Client: The target is a nuclease from Alphaproteobacteria.

Target sequence: MISVWRLFRASRFPLGALLLAGMATSARADPCEGRLPSQPGQQISGTVRYVGDGDSLCVGTSNDPATWIEVRLADFDAPELNAANGRFSKSLLQQVASGQTVACEARRGRSGRVIVFDRVIAVCRVGGRSIGDLLRARHAPEGGN

Starting binder: SQQEMYEEMFEQYKEYLRKNGMAEEIAKMSEEELRAAFREFYEKYAPEDEENVEEHARRKREW

Predicted complex (target, then binder):
């Protein structure tokens, strides 16, 4: 009786698939799932690792995307991605913030909550100037909603 | 389409430059030069994501 192992491994052995799926799944998991601060005034520091749209980004200190914290800017309201200016606005946030070292401070949003849709509402600063102010200085489109 | 979006972004890129004090400079540039500058901007800063834009926008609007 040679190799029940080879027969199951070759055809449908779940053990091998589980090992491969586990490793691959962790590499392909949703980015920006880091633990969110829940109190106004809490600090988040790192580099801008990802830009989601014209007013949301992810901040992290490691190369593991799952640990990055998703931030919605407290002080800038960009057009939605499906609006005419939405993709261009995303590109402008990319230009001013991507790869930059930032210090963010959690704030309450318009809803009164610090966390909305798995994002922390925050003011983020590059070199002491808020990203919202950097965008306004460049005349970035603002959402009118 | 992707081509329509690219062209819309090109028009927005030109308007962005005008608003930022470059109106006289870009008026002297050929269409080819402007498109080359925009291509460089697009390659550096345009979104690479192919996720559902409408779903993403709905999720991100509340704050």

Consultant: Every structure and every change in binding discussed here is computed, and none is measured.

Client: What does the binder edit W63S do?

Consultant: It is predicted to weaken binding. Trp63, the binder's last residue, lies against the target's Arg72, Ala74, Asp77 and Arg110, with a backbone hydrogen bond to Arg110. Serine only grazes the target's Phe117 and Asp118, and the pose shifts. The broad indole ring probably anchors this end, so Trp63 stays.

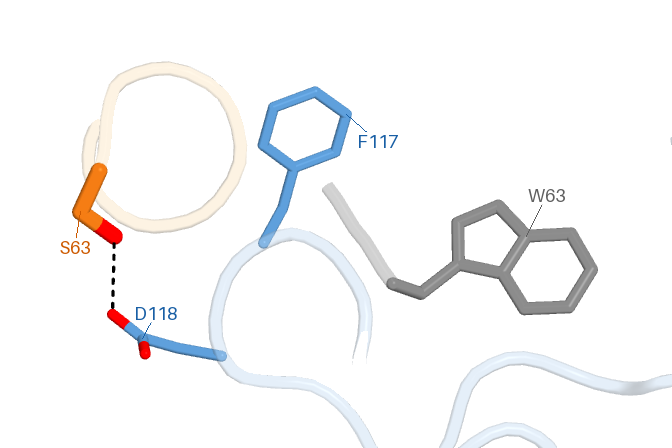
W63S near target Phe117 and Asp118, with the old binder laid onto the new pose, the old side chain gray, the new one orange and target residues blue. In every panel, a dashed line is a polar contact in that particular model; the text follows the consensus of the predictions, so the two can differ.

Client: What about A57S, in the binder's fourth helix?

Consultant: Predicted binding is stronger. Alanine simply rests against the target's Asn82. Serine keeps that contact and adds hydrogen bonds to Asn82 and to the backbone of target Leu81 and Asn82. A small hydroxyl seems to suit the exposed polar groups of this loop, even though binder Tyr16 and Asp49 lose hydrogen bonds. This mutant becomes the baseline.

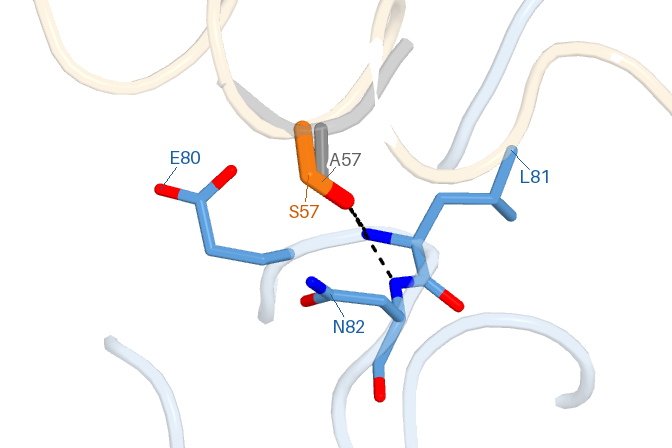
A57S beside target Glu80, Leu81 and Asn82.

Client: And V53A, a turn earlier in that helix?

Consultant: That mutant ranks worse. Valine covers the target's Leu81 and Asn82, whereas alanine reaches only Leu81. The binder's first helix gains some packing and loses a hydrogen bond, but the likeliest cause is the smaller nonpolar surface at position 53. The baseline keeps valine.

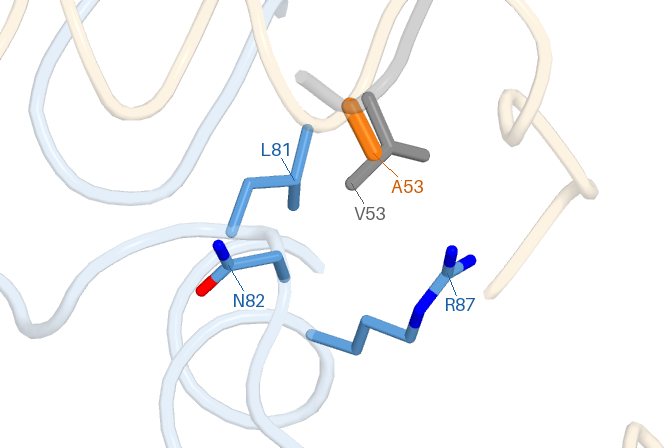
V53A with target Leu81, Asn82 and Arg87.

Client: How does E62I fare?

Consultant: Predicted binding is much weaker. Glu62, in the binder's tail, forms a salt bridge with target Arg113 and lies against Val116 and Phe117. Isoleucine cannot supply that charge pairing, which may be the cause. The mutant has no reliable pose, however, so its contacts cannot confirm this. Glu62 stays.

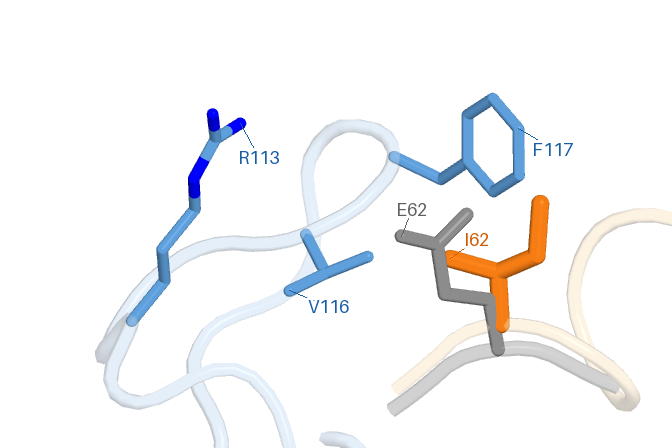
E62I with target Arg113, Val116 and Phe117.

Client: What happens with F41T, in the third helix?

Consultant: The predicted effect is strongly negative. The binder's Phe41 sits against Phe88, Ser91 and Leu92, a largely nonpolar face of a target helix. Threonine is shorter and more polar, and presumably leaves that face poorly covered. This complex cannot be modelled with confidence, so that remains an inference. Phe41 is retained.

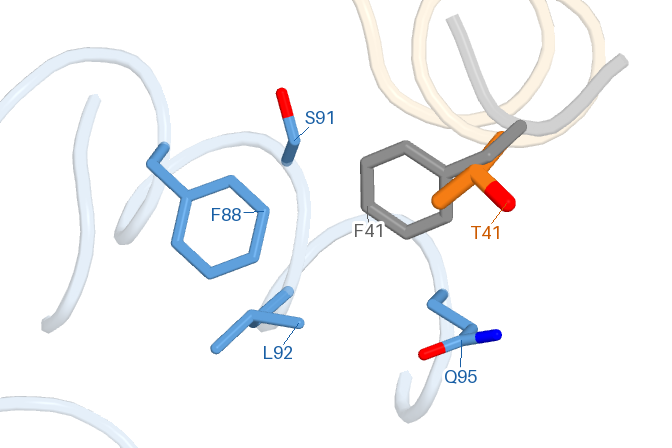
F41T with target Phe88, Ser91, Leu92 and Gln95, the mutant laid onto the earlier design's pose.

Client: And Q12L, in the first helix?

Consultant: Predicted binding is improved. Glutamine hydrogen-bonds to the target's Asn85 and the backbone of Ala84, and touches Phe88. Leucine gives up those bonds and packs against all of these residues, while binder Met5 and Glu8 also settle against Ala84. Binder Tyr45 loses a backbone hydrogen bond, but a snug nonpolar fit appears to be worth more here. Leu12 joins Ser57 in the baseline.

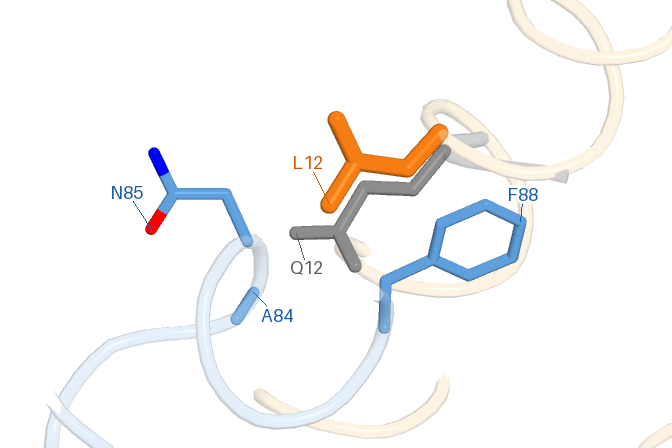
Q12L beside target Ala84, Asn85 and Phe88.

Client: What does Q2E do, near the binder's N terminus?

Consultant: It leaves predicted binding essentially unchanged. Glutamine has no lasting contact with the target, and glutamate forms a salt bridge with target Arg87. An ion pair at an exposed edge may gain little because water competes for both charges. The edit is not carried forward.

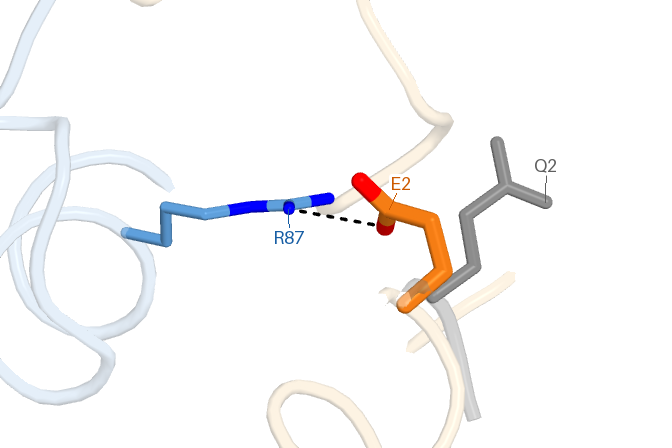
Q2E with target Arg87.

Client: What about S57D?

Consultant: This edit is predicted to strengthen binding. In the current baseline, Ser57 only brushes the target's Glu80, Leu81 and Asn82. Aspartate packs against Glu80 and Leu81 and hydrogen-bonds to the backbone of Leu81 and Asn82. Binder Lys60 also gains a backbone hydrogen bond to target Arg72. A short carboxylate is a good acceptor for backbone amides, which plausibly outweighs the like charge of Glu80 nearby. The baseline now carries Leu12 and Asp57.

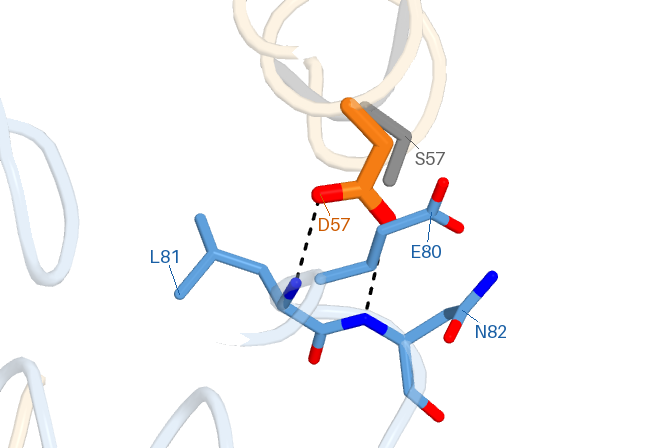
S57D beside target Glu80, Leu81 and Asn82.

Client: And A46D, in the loop after the third helix?

Consultant: It ranks far worse. Alanine makes only glancing contact with target Ser91, and aspartate makes no stable contact. Elsewhere, binder Tyr45 picks up target Arg87 and Lys90, while Met5 and Glu8 come away from Ala84. The local contacts don't explain so large a drop, though the charge may disturb how the loop sits. Ala46 stays.

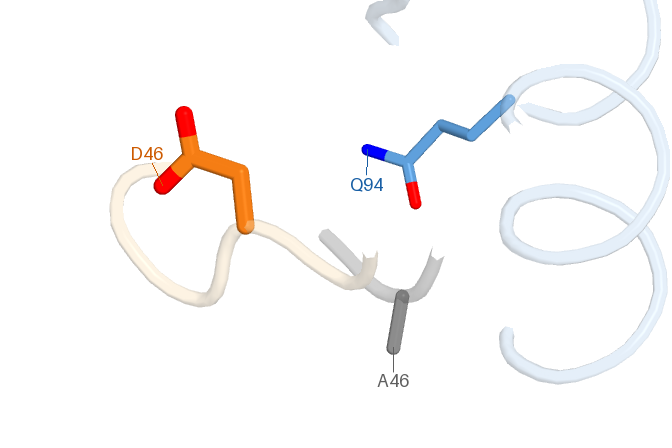
A46D near target Gln94, with the old binder laid onto the new pose.

Client: How does H56Y compare?

Consultant: Predicted binding is about the same. Histidine lies against the target's Gly52 and Leu81. Tyrosine does too, adding Asp53, and binder Glu62 gains a backbone hydrogen bond to target Arg119. Either ring seems able to cover this spot, and the baseline keeps histidine.

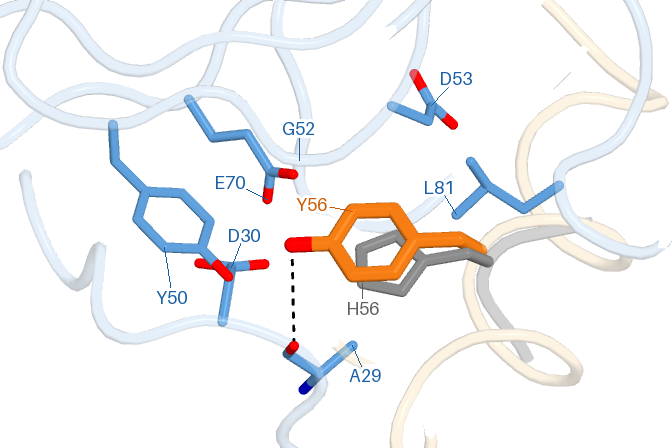
H56Y among target residues including Gly52, Asp53 and Leu81.

Client: What is the effect of R59F?

Consultant: Predicted binding is reduced. The binder's Arg59 forms salt bridges with target Asp30 and Glu70, packs against Phe117 and Arg119, and makes a backbone hydrogen bond to Arg119. Phenylalanine keeps only the packing. A nonpolar ring is probably a poor match for such charged surroundings, so Arg59 remains.

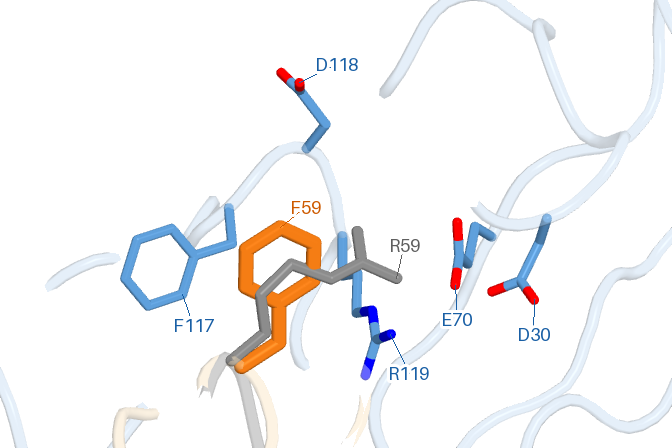
R59F with target Asp30, Glu70, Phe117 and Arg119.

Client: And M5F, in the first helix?

Consultant: The mutant ranks worse. Methionine fits against the target's Ala83, Ala84 and Arg87. Phenylalanine touches all of them and Asn82 as well, so lost contacts don't account for the result. A rigid ring may fit this surface less comfortably than a flexible chain. Met5 is kept.

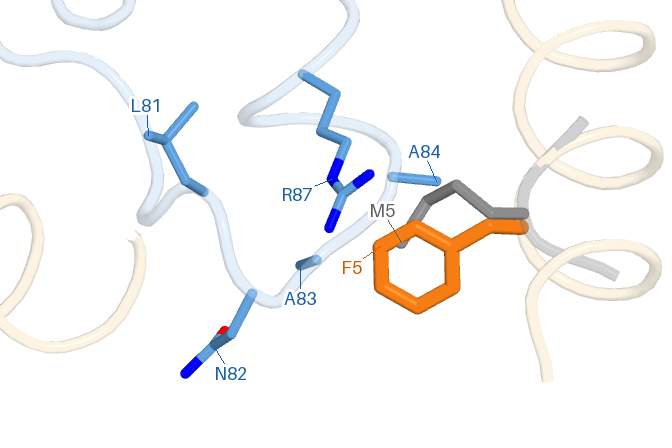
M5F with target Asn82, Ala83, Ala84 and Arg87.

Client: What does D57R do?

Consultant: It is predicted to weaken binding. Arginine might look like a partner for target Glu80, but it finds no lasting contact, and aspartate's hydrogen bonds to the backbone of Leu81 and Asn82 disappear. The binder's Val53, His56 and Lys60 lose contacts too. Arginine is probably too long, and it cannot accept those bonds. Asp57 stays.

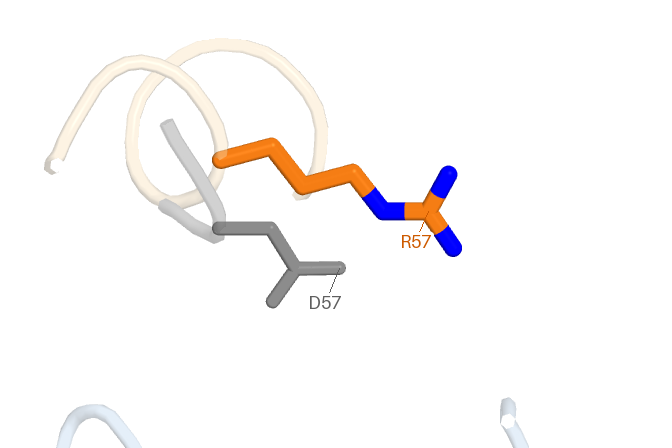
D57R, with the old binder laid onto the new pose and no target residue close enough to be drawn.

Client: And N52E, just before the fourth helix?

Consultant: The predicted effect is negative. Asparagine hydrogen-bonds to the backbone of target Arg28, while glutamate forms a salt bridge with target Lys90. More distant contacts are both gained and lost, with binder Met9 leaving target Phe88 and Tyr45 leaving Ser91. The new ion pair may pull the binder from a better arrangement. The baseline keeps Asn52.

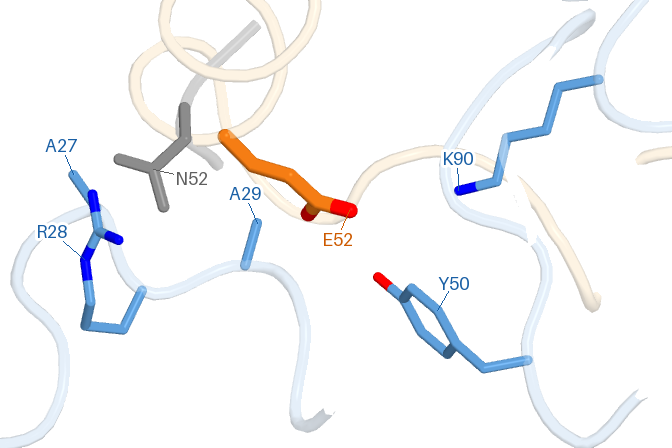
N52E with nearby target residues, including Arg28 and Lys90.

Client: What about reversing a charge with R59E?

Consultant: Predicted binding hardly changes. Glutamate loses arginine's salt bridges to target Asp30 and Glu70, but keeps the packing on Phe117 and the backbone hydrogen bond to Arg119. Binder His56 gains hydrogen bonds to target Asp30 and Asp53, and the like-charge pairing with Arg119 is gone, which may compensate. So the salt bridges look dispensable, and phenylalanine's problem may lie more in its nonpolar ring or the lost backbone bond. Arg59 stays.

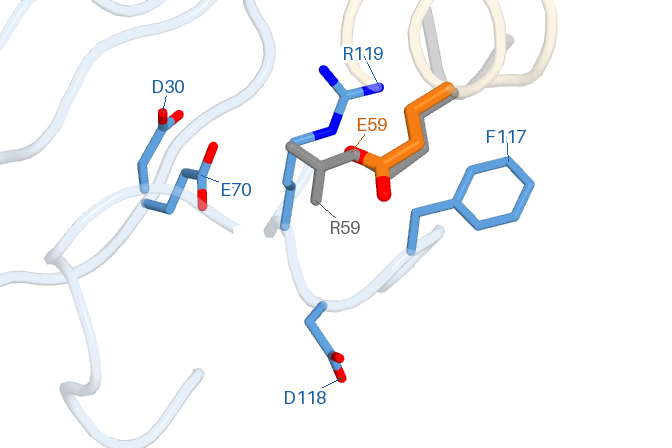
R59E with target Asp30, Glu70, Phe117 and Arg119.

Client: How does L12W fare?

Consultant: Predicted binding is far weaker. Tryptophan still touches the target's Asn85 and Phe88 but loses leucine's contact with Ala84. Binder Met5 leaves target Ala83, and Tyr16 loses its hydrogen bond to Gln95, although new contacts appear toward the binder's C terminus. The site seems to suit a medium-sized nonpolar group, with an indole bulky enough to unseat the first helix. Leu12 remains.

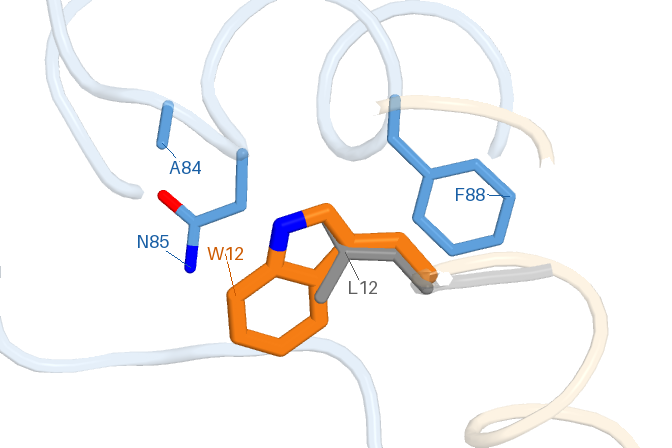
L12W beside target Ala84, Asn85 and Phe88.

Client: And M5K?

Consultant: It ranks worse. Methionine lies across target Ala83, Ala84 and Arg87, whereas lysine merely skims Arg87. The binder's Glu8, Met9 and Leu12 all lose Ala84, and new contacts from its Asp49 and Glu50 apparently don't make up for that. Together with phenylalanine, this suggests the position suits something both flexible and nonpolar. Methionine stays.

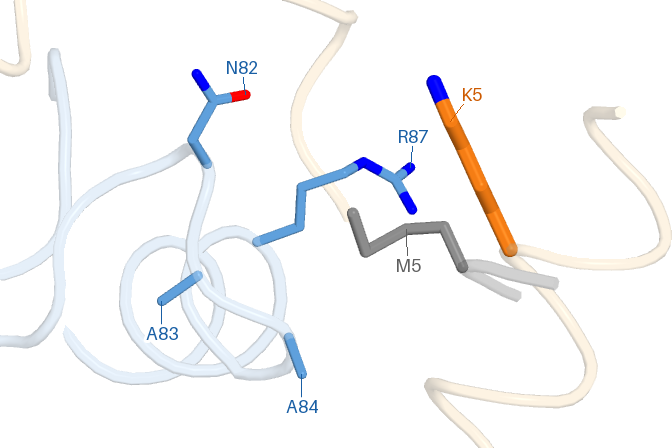
M5K with target Asn82, Ala83, Ala84 and Arg87.

Client: What happens with K19L, late in the first helix?

Consultant: The predicted effect is neutral. Lysine and leucine both rest against target His139 and hydrogen-bond to it through the binder's backbone. That bond needs no particular side chain, which probably explains the tolerance. The baseline keeps lysine.

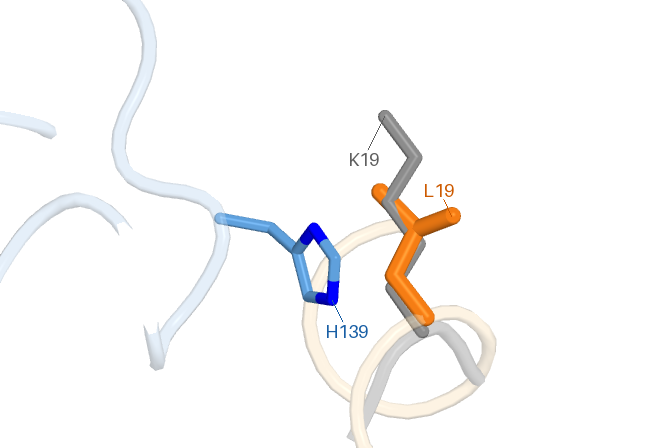
K19L beside target His139.

Client: And D57E?

Consultant: Predicted binding is weaker. Glutamate still sits against the like-charged target Glu80, but loses aspartate's hydrogen bonds to the backbone of Leu81 and Asn82. Binder Val53 and Lys60 also lose contacts. The charge is the same, so the extra methylene probably carries the carboxylate past its partners. Asp57 is retained.

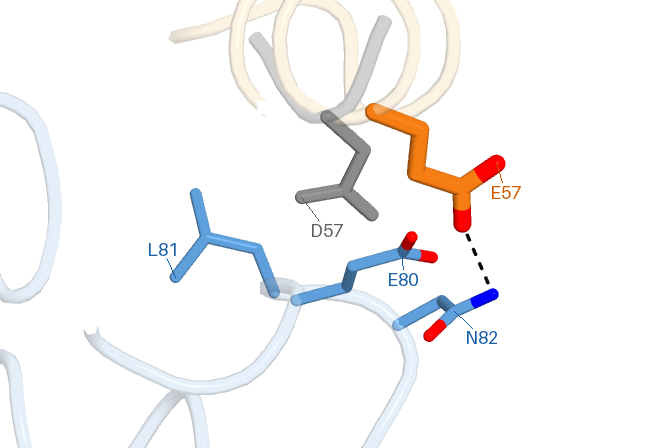
D57E beside target Glu80, Leu81 and Asn82.

Client: Which design comes out best overall?

Consultant: The one carrying Q12L and A57D, the latter reached by way of serine. It ranks far better than the starting binder, and its interface is predicted with confidence.

Final binder: SQQEMYEEMFELYKEYLRKNGMAEEIAKMSEEELRAAFREFYEKYAPEDEENVEEHDRRKREW

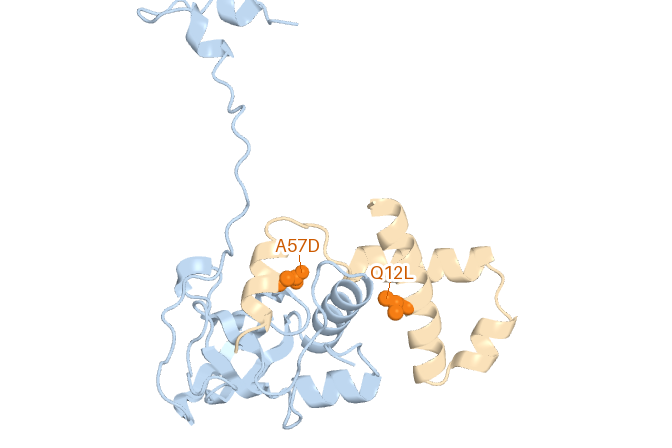
The whole final complex, with the target pale blue, the binder pale orange and the side chains that differ from the start as orange spheres.

Client: So what does this target want from a binder?

Consultant: The predictions favor well-fitted nonpolar cover for the target surface from Ala83 to Leu92. On the binder, that means flexible methionine at 5, medium-sized leucine at 12 and aromatic phenylalanine at 41. At the target loop from Glu80 to Asn82, they favor valine over alanine at binder position 53, and a short hydrogen-bonding side chain at 57, with aspartate the best of those tried. In the binder's tail, they favor Glu62 paired with target Arg113, and the large ring of Trp63 against target Arg72 and Arg110.

Binder positions 2, 19 and 56 tolerate the edits tried, and 59 accepts either charge but does less well with phenylalanine. The predictions argue against shrinking 41, 53 or 63, removing the charge at 62, placing bulky rings at 5 or 12, putting lysine at 5, lengthening 57, and adding acids at 46 or 52. New salt bridges at 2 and 52 bring no predicted gain, while the edits that help appear to match the size and chemistry of a side chain to the surface it faces.